Recognition of a Labrys NIPSNAP family protein by an antibody Fv

Target, a NIPSNAP family containing protein from Labrys: MIYQLRIYEIFEHNKAAFHARFRDHAVRIMKTYGFDFVSLWETATPERTEFVYLLRWPDAETMKAAWDRFMADEEWQRIKNETVARDGKMVGAIEDRTMQAVDYAPVI

Starting Fv: VH: QVQLVESGGNVVQPGRSLRLSCTASGFTFSDYSMHWVRQAPDKGLEWVAIIWYDSSVKFYADSVKGRFTISRDNSKDTLYLQMNSLRAEDTAVYYCAKDEVKTPPGFGMDVWGQGTTVTVSS VL: DIQMTQSPSTLSASVGDRVTITCRASQSVKKFFAWYQQKPGKAPKLLIYKASTLQSGVPSRFSGSGSGTEFTLTISGLQPDDFATYYCQQSLLIFTFGQGTKVEIK

Predicted starting complex, target first:
């Protein structure tokens, strides 16, 4: 069991459009490829607003295969292109961390 | 001409090991994911395993997981299947097959070898 | 695991017939779905991929339809060369073939 932490820079001027795209399209499409969402959050620092989500995977092979397929999904590609044209760039920097639970971690 | 040729099929006793090879020609082997598929006598097709073009991902059918290992050597354009702890139910013709697209795989297996026969009997 | 159920298991037909073979997945596979033809003693041949796209060199009398959980292979005007076994396959979550449909001459 491995975990994947995703941290997106998002922008205050169009974060409503970002959340609409993620909530109404990305989550649904990602789930069809076996993405298992543990939780999703928004946070703000003085420097930027961030969208954070935690994924759970049985192993690294399953994670890579799911990401490769999601990123190539034709419906998702169309939605990204349409929303960027309509609302502009919605995601800035992305941080990505693959993690293993330590043996004293609570079960999640 | 795109071609896949399997070899290494044999008659062996249960519990023994066997290694199959599949030699590719006529395409850039290192661009494509590869599969093993088997067919028992008078039975349907059973998918066995896949390996990504760069060996970064391997998946196995539950029936062979823990006993079979798929591998490839892109410098030799060769796909392998190491089969350990063979059982009577592993008796089949084994095909290697090329995935139709570079990445991600999964849209179909467009080129197949002729097959190599593995018989597991006491 | 995604289970694939083909129907019928065996089908008797005459040259010129329209033949329909159905495959059902236990959960949505979207368009990660293919059809194969196999003749005795030969390797399988890809007919249709992405549920409905005809592979190069396959006659236009073959067509595929469906998405999600239910898929259909249709042969319009069955020819002598079409008497074979047909397999469906899902490729969304690992890879699973259906059990096959044998199309026999009546």
């Amino acid at each position: 069991m491995i975990y994947q932490l995703r941290i997106y820079e998002i922008f205050e001027h169009n974060k409503a459009a970002f959340h609409a795209r993620f909530r109404d399209h990305a989550v649904r499409i990602m789930k069809t490829y076996g993405f298992d969402f543990v939780s999703l959050w928004e946070t703000a620092t003085p420097e930027r607003t961030e969208f954070v989500y935690l994924l759970r995977w049985p192993d690294a092979e399953t994670m890579k295969a799911a990401w490769d397929r999601f990123m190539a999904d034709e419906e998702w590609q169309r939605i990204k292109n349409e929303t960027v044209a309509r609302d502009g760039k919605m995601v800035g920097a992305i941080e990505d961390r693959t993690m293993q639970a330590v043996d004293y971690a609570p079960v999640i | 001409q795109v071609q896949l040729v399997e070899s290494g099929g044999n008659v062996v006793q249960p519990g023994r090991s066997l290694r199959l090879s599949c030699t590719a020609s006529g395409f850039t082997f290192s661009d494509y994911s590869m599969h093993w598929v088997r067919q028992a006598p008078d039975k349907g097709l059973e998918w066995v395993a896949i390996i990504w073009y760069d060996s970064s991902v391997k998946f196995y059918a539950d029936s062979v997981k823990g006993r079979f290992t798929i591998s490839r050597d892109n410098s030799k354009d060769t796909l392998y299947l190491q089969m350990n702890s063979l059982r009577a139910e592993d008796t089949a013709v084994y095909y290697c097959a090329k995935d139709e697209v570079k990445t991600p795989p999964g849209f179909g297996m467009d080129v197949w070898g002729q097959g190599t026969t593995v018989t597991v009997s006491s | 695991d995604i289970q694939m159920t083909q129907s019928p298991s065996t089908l008797s037909a005459s040259v010129g017939d329209r033949v329909t073979i159905t495959c059902r997945a236990s959960q949505s596979v979207k368009k990660f779905f293919a059809w194969y033809q196999q003749k005795p003693g030969k390797a399988p041949k890809l007919l249709i991929y992405k549920a409905s796209t005809l592979q190069s060199g396959v006659p236009s009398r073959f067509s595929g339809s469906g998405s999600g959980t239910e898929f259909t292979l249709t042969i319009s005007g069955l020819q002598p060369d079409d008497f074979a076994t047909y397999y469906c396959q899902q490729s969304l979550l690992i890879f699973t073939f259906g059990q096959g449909t044998k199309v026999e001459i009546k």

The site was largely helical, running along target residues Ala60 to Glu75 and taking in Thr32 and Tyr33. The heavy chain faced the stretch around Lys64, Ala65 and Asp68, the light chain met Thr32, Tyr33 and an acidic edge at Asp73 and Glu74, and both hydrogen-bonded to Arg69. Antibody residues are numbered sequentially along each chain. All structures and binding outcomes described here came from computation, not measurement.

1. The first variant combined heavy-chain S56F with light-chain S91G. Ser56 had rested against target Lys64, and the backbone of Ser91 had hydrogen-bonded to target Arg69. Predicted affinity increased relative to the starting design, and the variant became the current lead. Phe56 spread across target Ala60, Glu61 and Lys64, while Gly91 kept the backbone bond. Heavy-chain Trp52 reached target Arg69 and heavy-chain Asp54 formed a salt bridge with target Lys64, although heavy-chain Phe59 left target Glu61. The new ring probably buried more helix surface, but either mutation could have contributed.

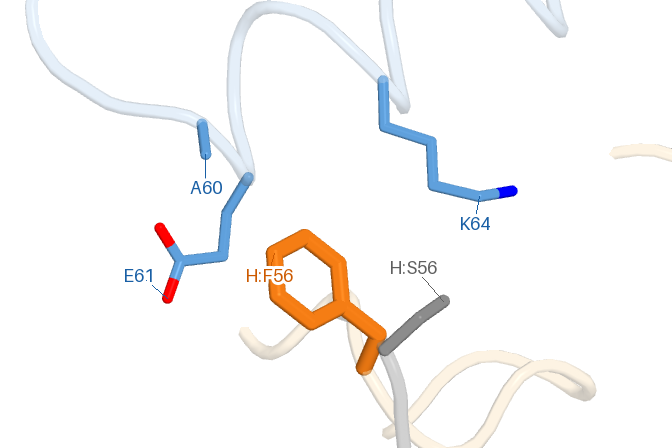
Heavy-chain S56F beside target Ala60, Glu61 and Lys64, with the old side chain gray, the new one orange and target residues blue. These views use one predicted model apiece and draw its polar contacts as dashes; the text counts only contacts that most of the models share.

2. Heavy-chain G106A and light-chain G91Q replaced glycines near target Arg69, the former grazing it and the latter bonding through its backbone. The pair was predicted to be very harmful to binding. No reliable complex emerged, possibly because larger side chains crowded the arginine.

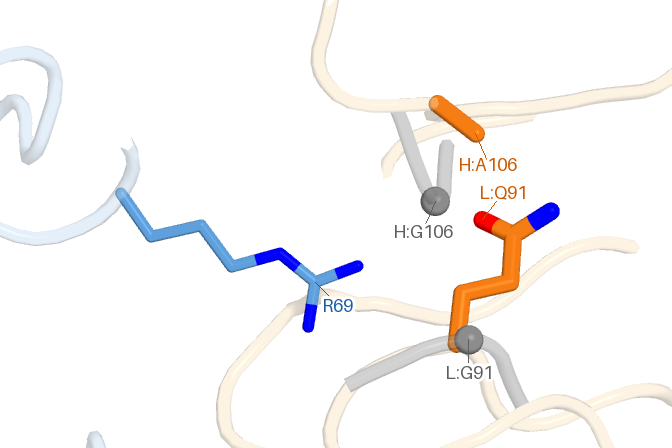
Light-chain G91Q and heavy-chain G106A near target Arg69, overlaid on the lead's pose.

3. Heavy-chain W52Y and F59L altered Trp52, which lay against target Ala65, Asp68 and Arg69, and Phe59, which touched Ala65. The modelled complex showed greatly impaired binding. Tyr52 hydrogen-bonded to target Arg69 and Leu59 met target Glu61, but both left Ala65. Despite new light-chain contacts, heavy-chain Asp54 lost its salt bridge and Phe56 part of its footprint. The smaller side chains apparently covered the helix less well.

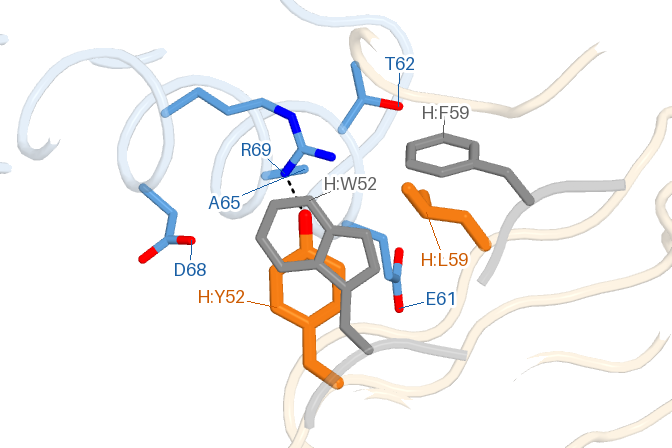
Heavy-chain W52Y and F59L with target Glu61, Thr62, Ala65, Asp68 and Arg69.

4. Heavy-chain W52D replaced the same tryptophan, while light-chain L93K changed a leucine that only brushed target Tyr33 and Arg69. The variant was expected to bind far less tightly and could not be placed with confidence. Aspartate would remove a broad nonpolar face and bring negative charge near target Asp68, and the lysine might have repelled target Arg69.

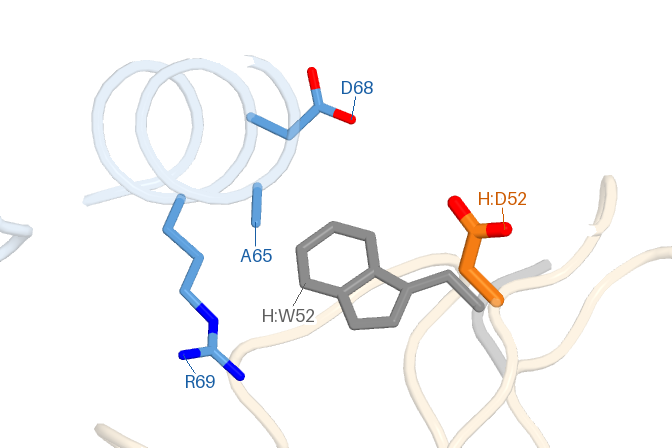
Heavy-chain W52D with target Ala65, Asp68 and Arg69, overlaid on the lead's pose.

5. Light-chain G91N and L92F changed neighbours whose backbones bonded to target Arg69; Leu92 also leaned on target Tyr33. Per the model, the mutations probably impaired recognition severely. The binding geometry was uncertain, but added bulk may have displaced the loop from the arginine.

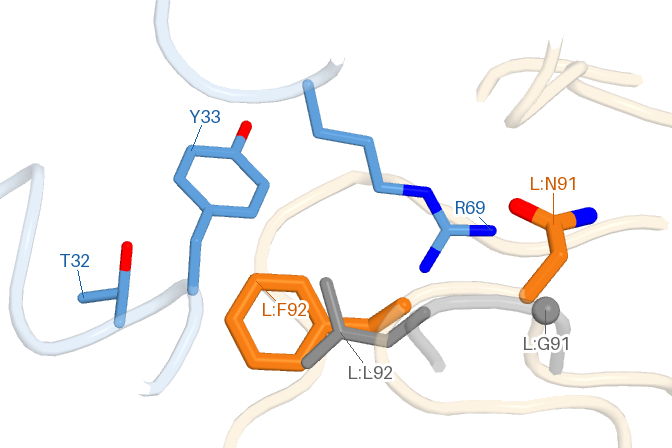
Light-chain G91N and L92F with target Thr32, Tyr33 and Arg69, overlaid on the lead's pose.

6. Heavy-chain V101T and P104L changed a valine with no lasting target contact and a proline that touched target Asp68, Arg69 and Ala72. Computed affinity rose, making this variant the current lead. Thr101 remained out of contact, and Leu104 kept only Asp68. Elsewhere, light-chain Lys30 gained a salt bridge to target Glu75, light-chain Phe32 met target Arg69 as heavy-chain Trp52 left it, and heavy-chain Phe59 reached target Thr62. Removing proline's constraint may have let the interface resettle, although its effect was not isolated.

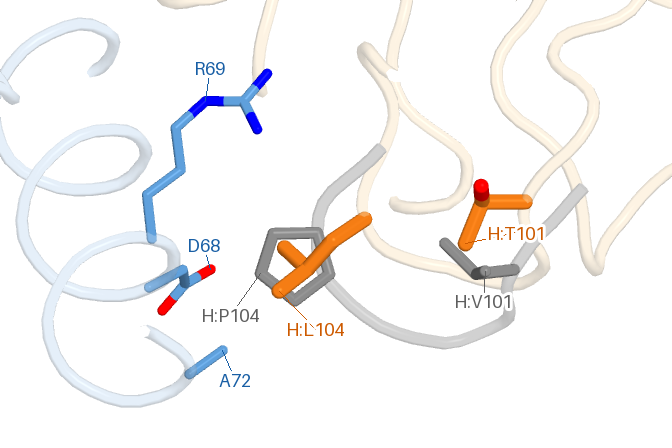
Heavy-chain V101T and P104L with target Asp68, Arg69 and Ala72.

7. Heavy-chain T103K and light-chain F33L involved residues that made no persistent contact with the target. The combination was predicted to harm binding. Neither replacement engaged the target, so the contacts offered no explanation.

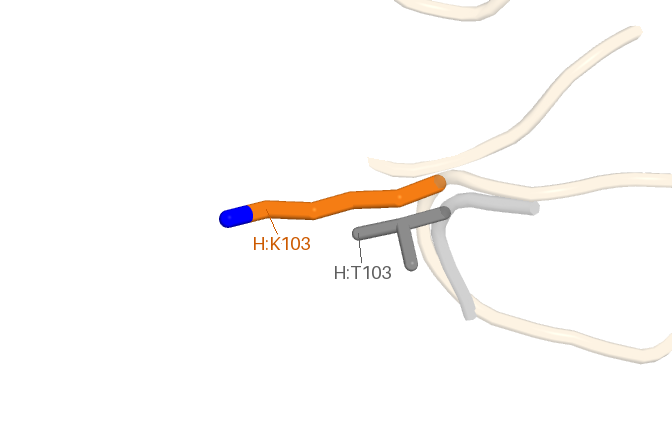
Heavy-chain T103K, with no target residue near enough to draw.

8. Heavy-chain T103K recurred with light-chain L92I, at a leucine that touched target Thr32 and Tyr33 and bonded through its backbone to Arg69. The modelled complex showed improved binding, and both mutations entered the current lead. Ile92 preserved those contacts, and Lys103 stayed clear of the target. Light-chain Lys30 now lay against target Tyr33 and heavy-chain Trp52 regained target Arg69, though heavy-chain Asp54 approached the like-charged target Asp68. The contrast with variant 7 suggested that F33L had been costly, that L92I helped, or both; isoleucine's branching may have adjusted the loop.

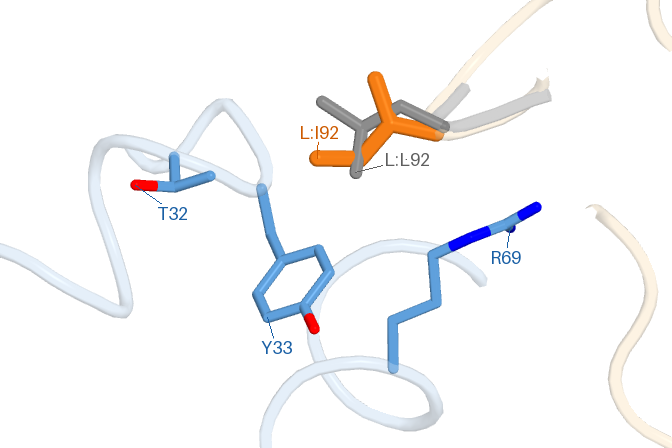
Light-chain L92I with target Thr32, Tyr33 and Arg69.

9. Heavy-chain V57I enlarged a residue touching target Lys64, and light-chain I92L restored leucine beside target Thr32, Tyr33 and Arg69. This variant was expected to bind much less tightly. Ile57 added target Ala65 and Leu92 retained the existing contacts, leaving the loss unexplained unless subtle differences of shape mattered.

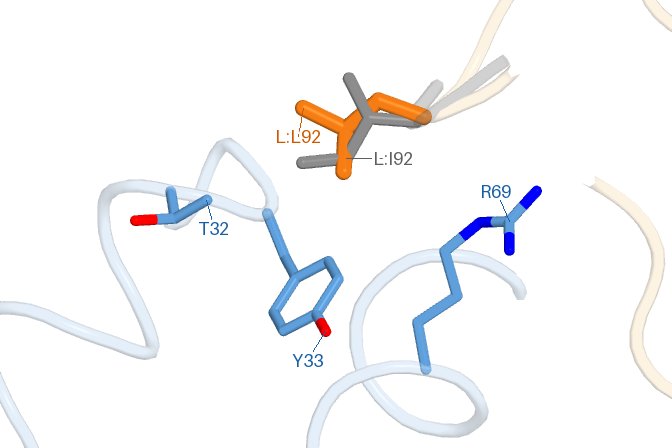
Light-chain I92L with target Thr32, Tyr33 and Arg69.

10. Heavy-chain L104I was paired with light-chain K30E. Leu104 had touched target Asp68, while Lys30 had lain along target Thr32 and Tyr33 and formed salt bridges with Asp73 and Glu75. According to the model, recognition probably suffered greatly. Ile104 added target Ala72, but Glu30 lost the lysine's interactions and faced those acidic residues with a negative charge. Repulsion was the likeliest cause, though the mutations were not separated.

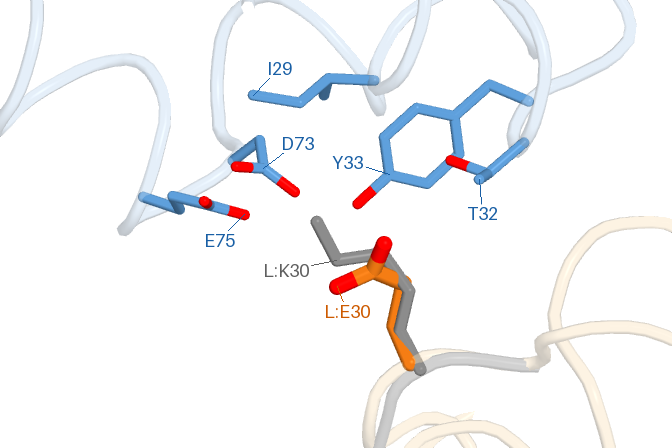
Light-chain K30E with target Ile29, Thr32, Tyr33, Asp73 and Glu75.

11. Heavy-chain D54L and V57L replaced an aspartate that paired with target Lys64 near Asp68 and a valine that also touched Lys64. Predicted affinity fell far below that of the current lead. Leu54 made no steady contact, and Leu57 spread over target Glu61, Lys64 and Ala65, while heavy-chain Phe56 lost its hold on the helix. Relief of the repulsion from target Asp68 apparently could not offset the lost salt bridge and aromatic packing.

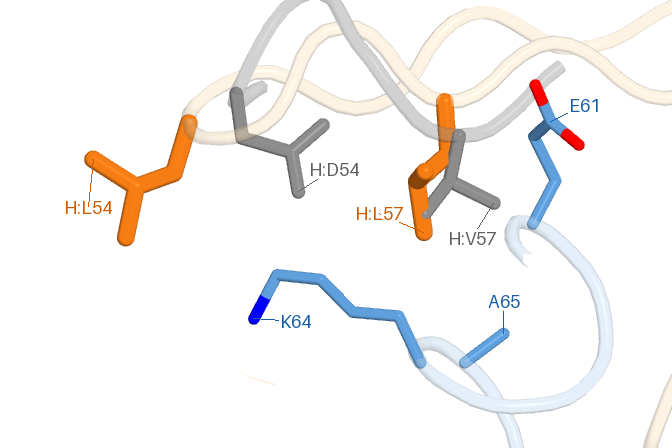
Heavy-chain D54L and V57L with target Glu61, Lys64 and Ala65.

12. Light-chain K50H and L93Y changed a lysine salt-bridged to target Glu74 and a leucine resting on target Tyr33. The pair was computed to be highly detrimental to binding, and no dependable arrangement was found. Mostly neutral histidine would be a poor partner for glutamate, and tyrosine may have been too bulky.

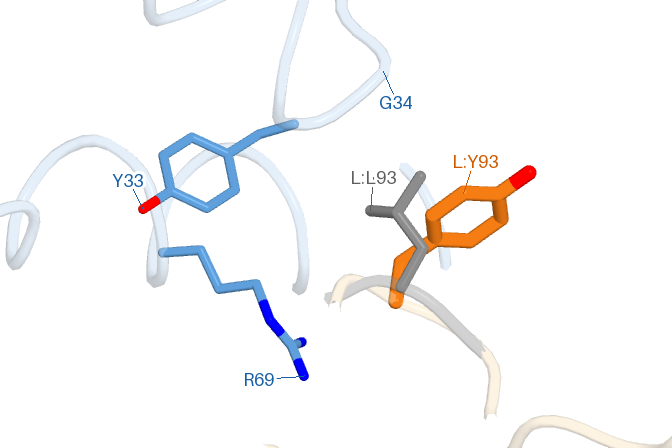
Light-chain L93Y with target Tyr33, Gly34 and Arg69, overlaid on the lead's pose.

13. Heavy-chain F59V replaced the ring on target Thr62 and Ala65, and light-chain K30W replaced the lysine paired with target Asp73 and Glu75. The predicted complex showed severely weakened binding, with no well-defined orientation. Valine presumably lacked the ring's reach, and tryptophan could not supply the positive charge.

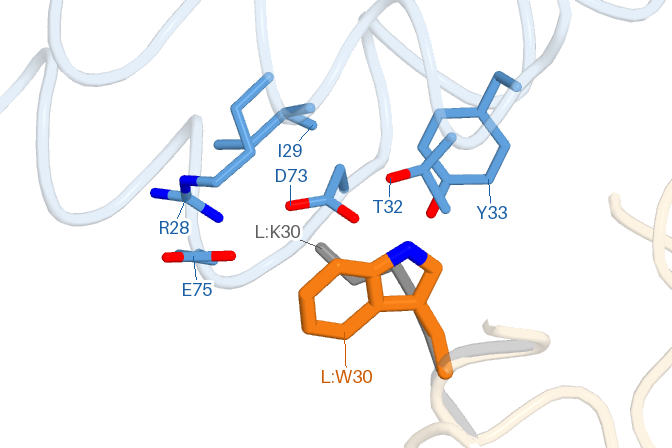
Light-chain K30W with target Arg28, Ile29, Thr32, Tyr33, Asp73 and Glu75, overlaid on the lead's pose.

14. Heavy-chain L104T changed the leucine against target Asp68, and light-chain I92L the isoleucine beside target Thr32, Tyr33 and Arg69. Much looser binding was expected. Thr104 shifted to target Arg69, while Leu92 lost Thr32 but kept Tyr33 and the backbone bond. Reduced nonpolar contact was a plausible cause, and the result agreed with variants 8 and 9 in suggesting a preference for isoleucine at light-chain position 92.

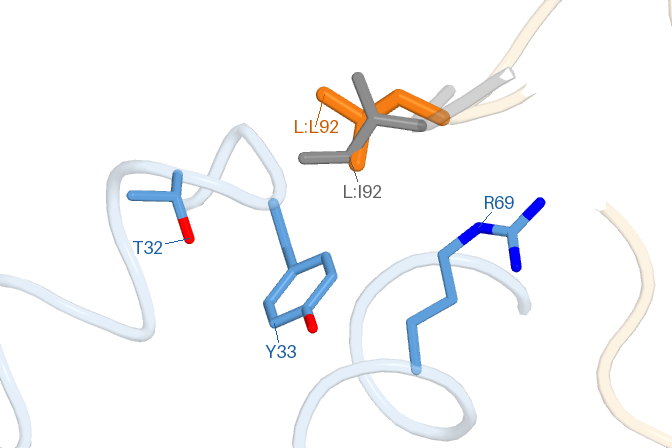
Light-chain I92L beside target Thr32, Tyr33 and Arg69.

15. Heavy-chain F56L replaced the ring spanning target Ala60, Glu61 and Lys64, and light-chain K50R exchanged the partner of target Glu74. Per the model, recognition was probably impaired. Arg50 kept the salt bridge, but Leu56 reached only Lys64, and heavy-chain Trp52 parted from target Arg69. The smaller footprint at position 56 seemed the more likely cause.

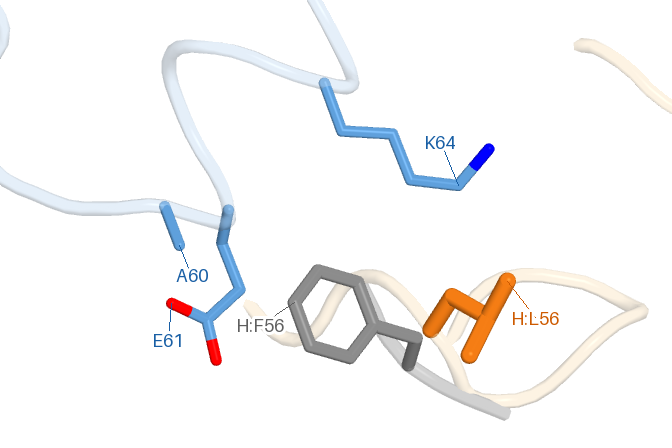
Heavy-chain F56L with target Ala60, Glu61 and Lys64.

Variant 8 was the best design overall, with a confidently modelled interface and predicted binding far better than at the start. It carried heavy-chain S56F, V101T, T103K and P104L, and light-chain S91G and L92I.

Final Fv: VH: QVQLVESGGNVVQPGRSLRLSCTASGFTFSDYSMHWVRQAPDKGLEWVAIIWYDSFVKFYADSVKGRFTISRDNSKDTLYLQMNSLRAEDTAVYYCAKDETKKLPGFGMDVWGQGTTVTVSS VL: DIQMTQSPSTLSASVGDRVTITCRASQSVKKFFAWYQQKPGKAPKLLIYKASTLQSGVPSRFSGSGSGTEFTLTISGLQPDDFATYYCQQGILIFTFGQGTKVEIK

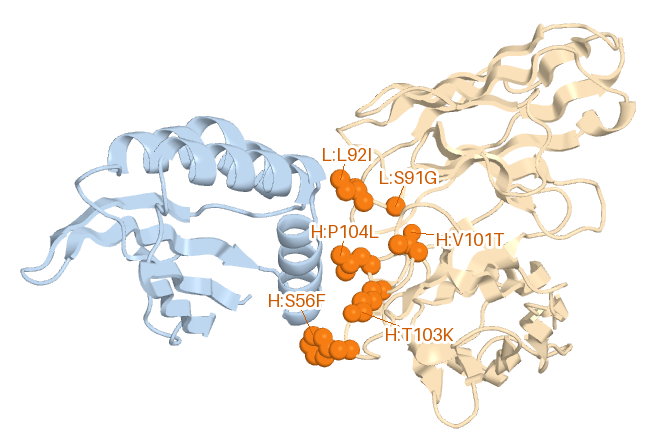
The whole final complex, with the target pale blue, the binder pale orange and side chains that differ from the start as orange spheres.

Because mutations came in pairs, preferences at single positions remained inferences. On the heavy chain, the predictions favored broad aromatic side chains, Trp52, Phe56 and Phe59, over the target helix from Ala60 to Arg69. These were supported by Asp54 and a compact Val57 at target Lys64, and by Leu104 at target Asp68. On the light chain, they favored positive charges, Lys30 and Lys50, opposite target Asp73 to Glu75, and aliphatic Ile92 and Leu93 with aromatic Phe32 against target Tyr33. Target Arg69 was held by the backbones of heavy-chain Pro105 and light-chain Gly91 and Ile92. The predictions argued against adding bulk around that arginine, shrinking the heavy-chain aromatics, or placing neutral or acidic residues opposite the target's acidic edge.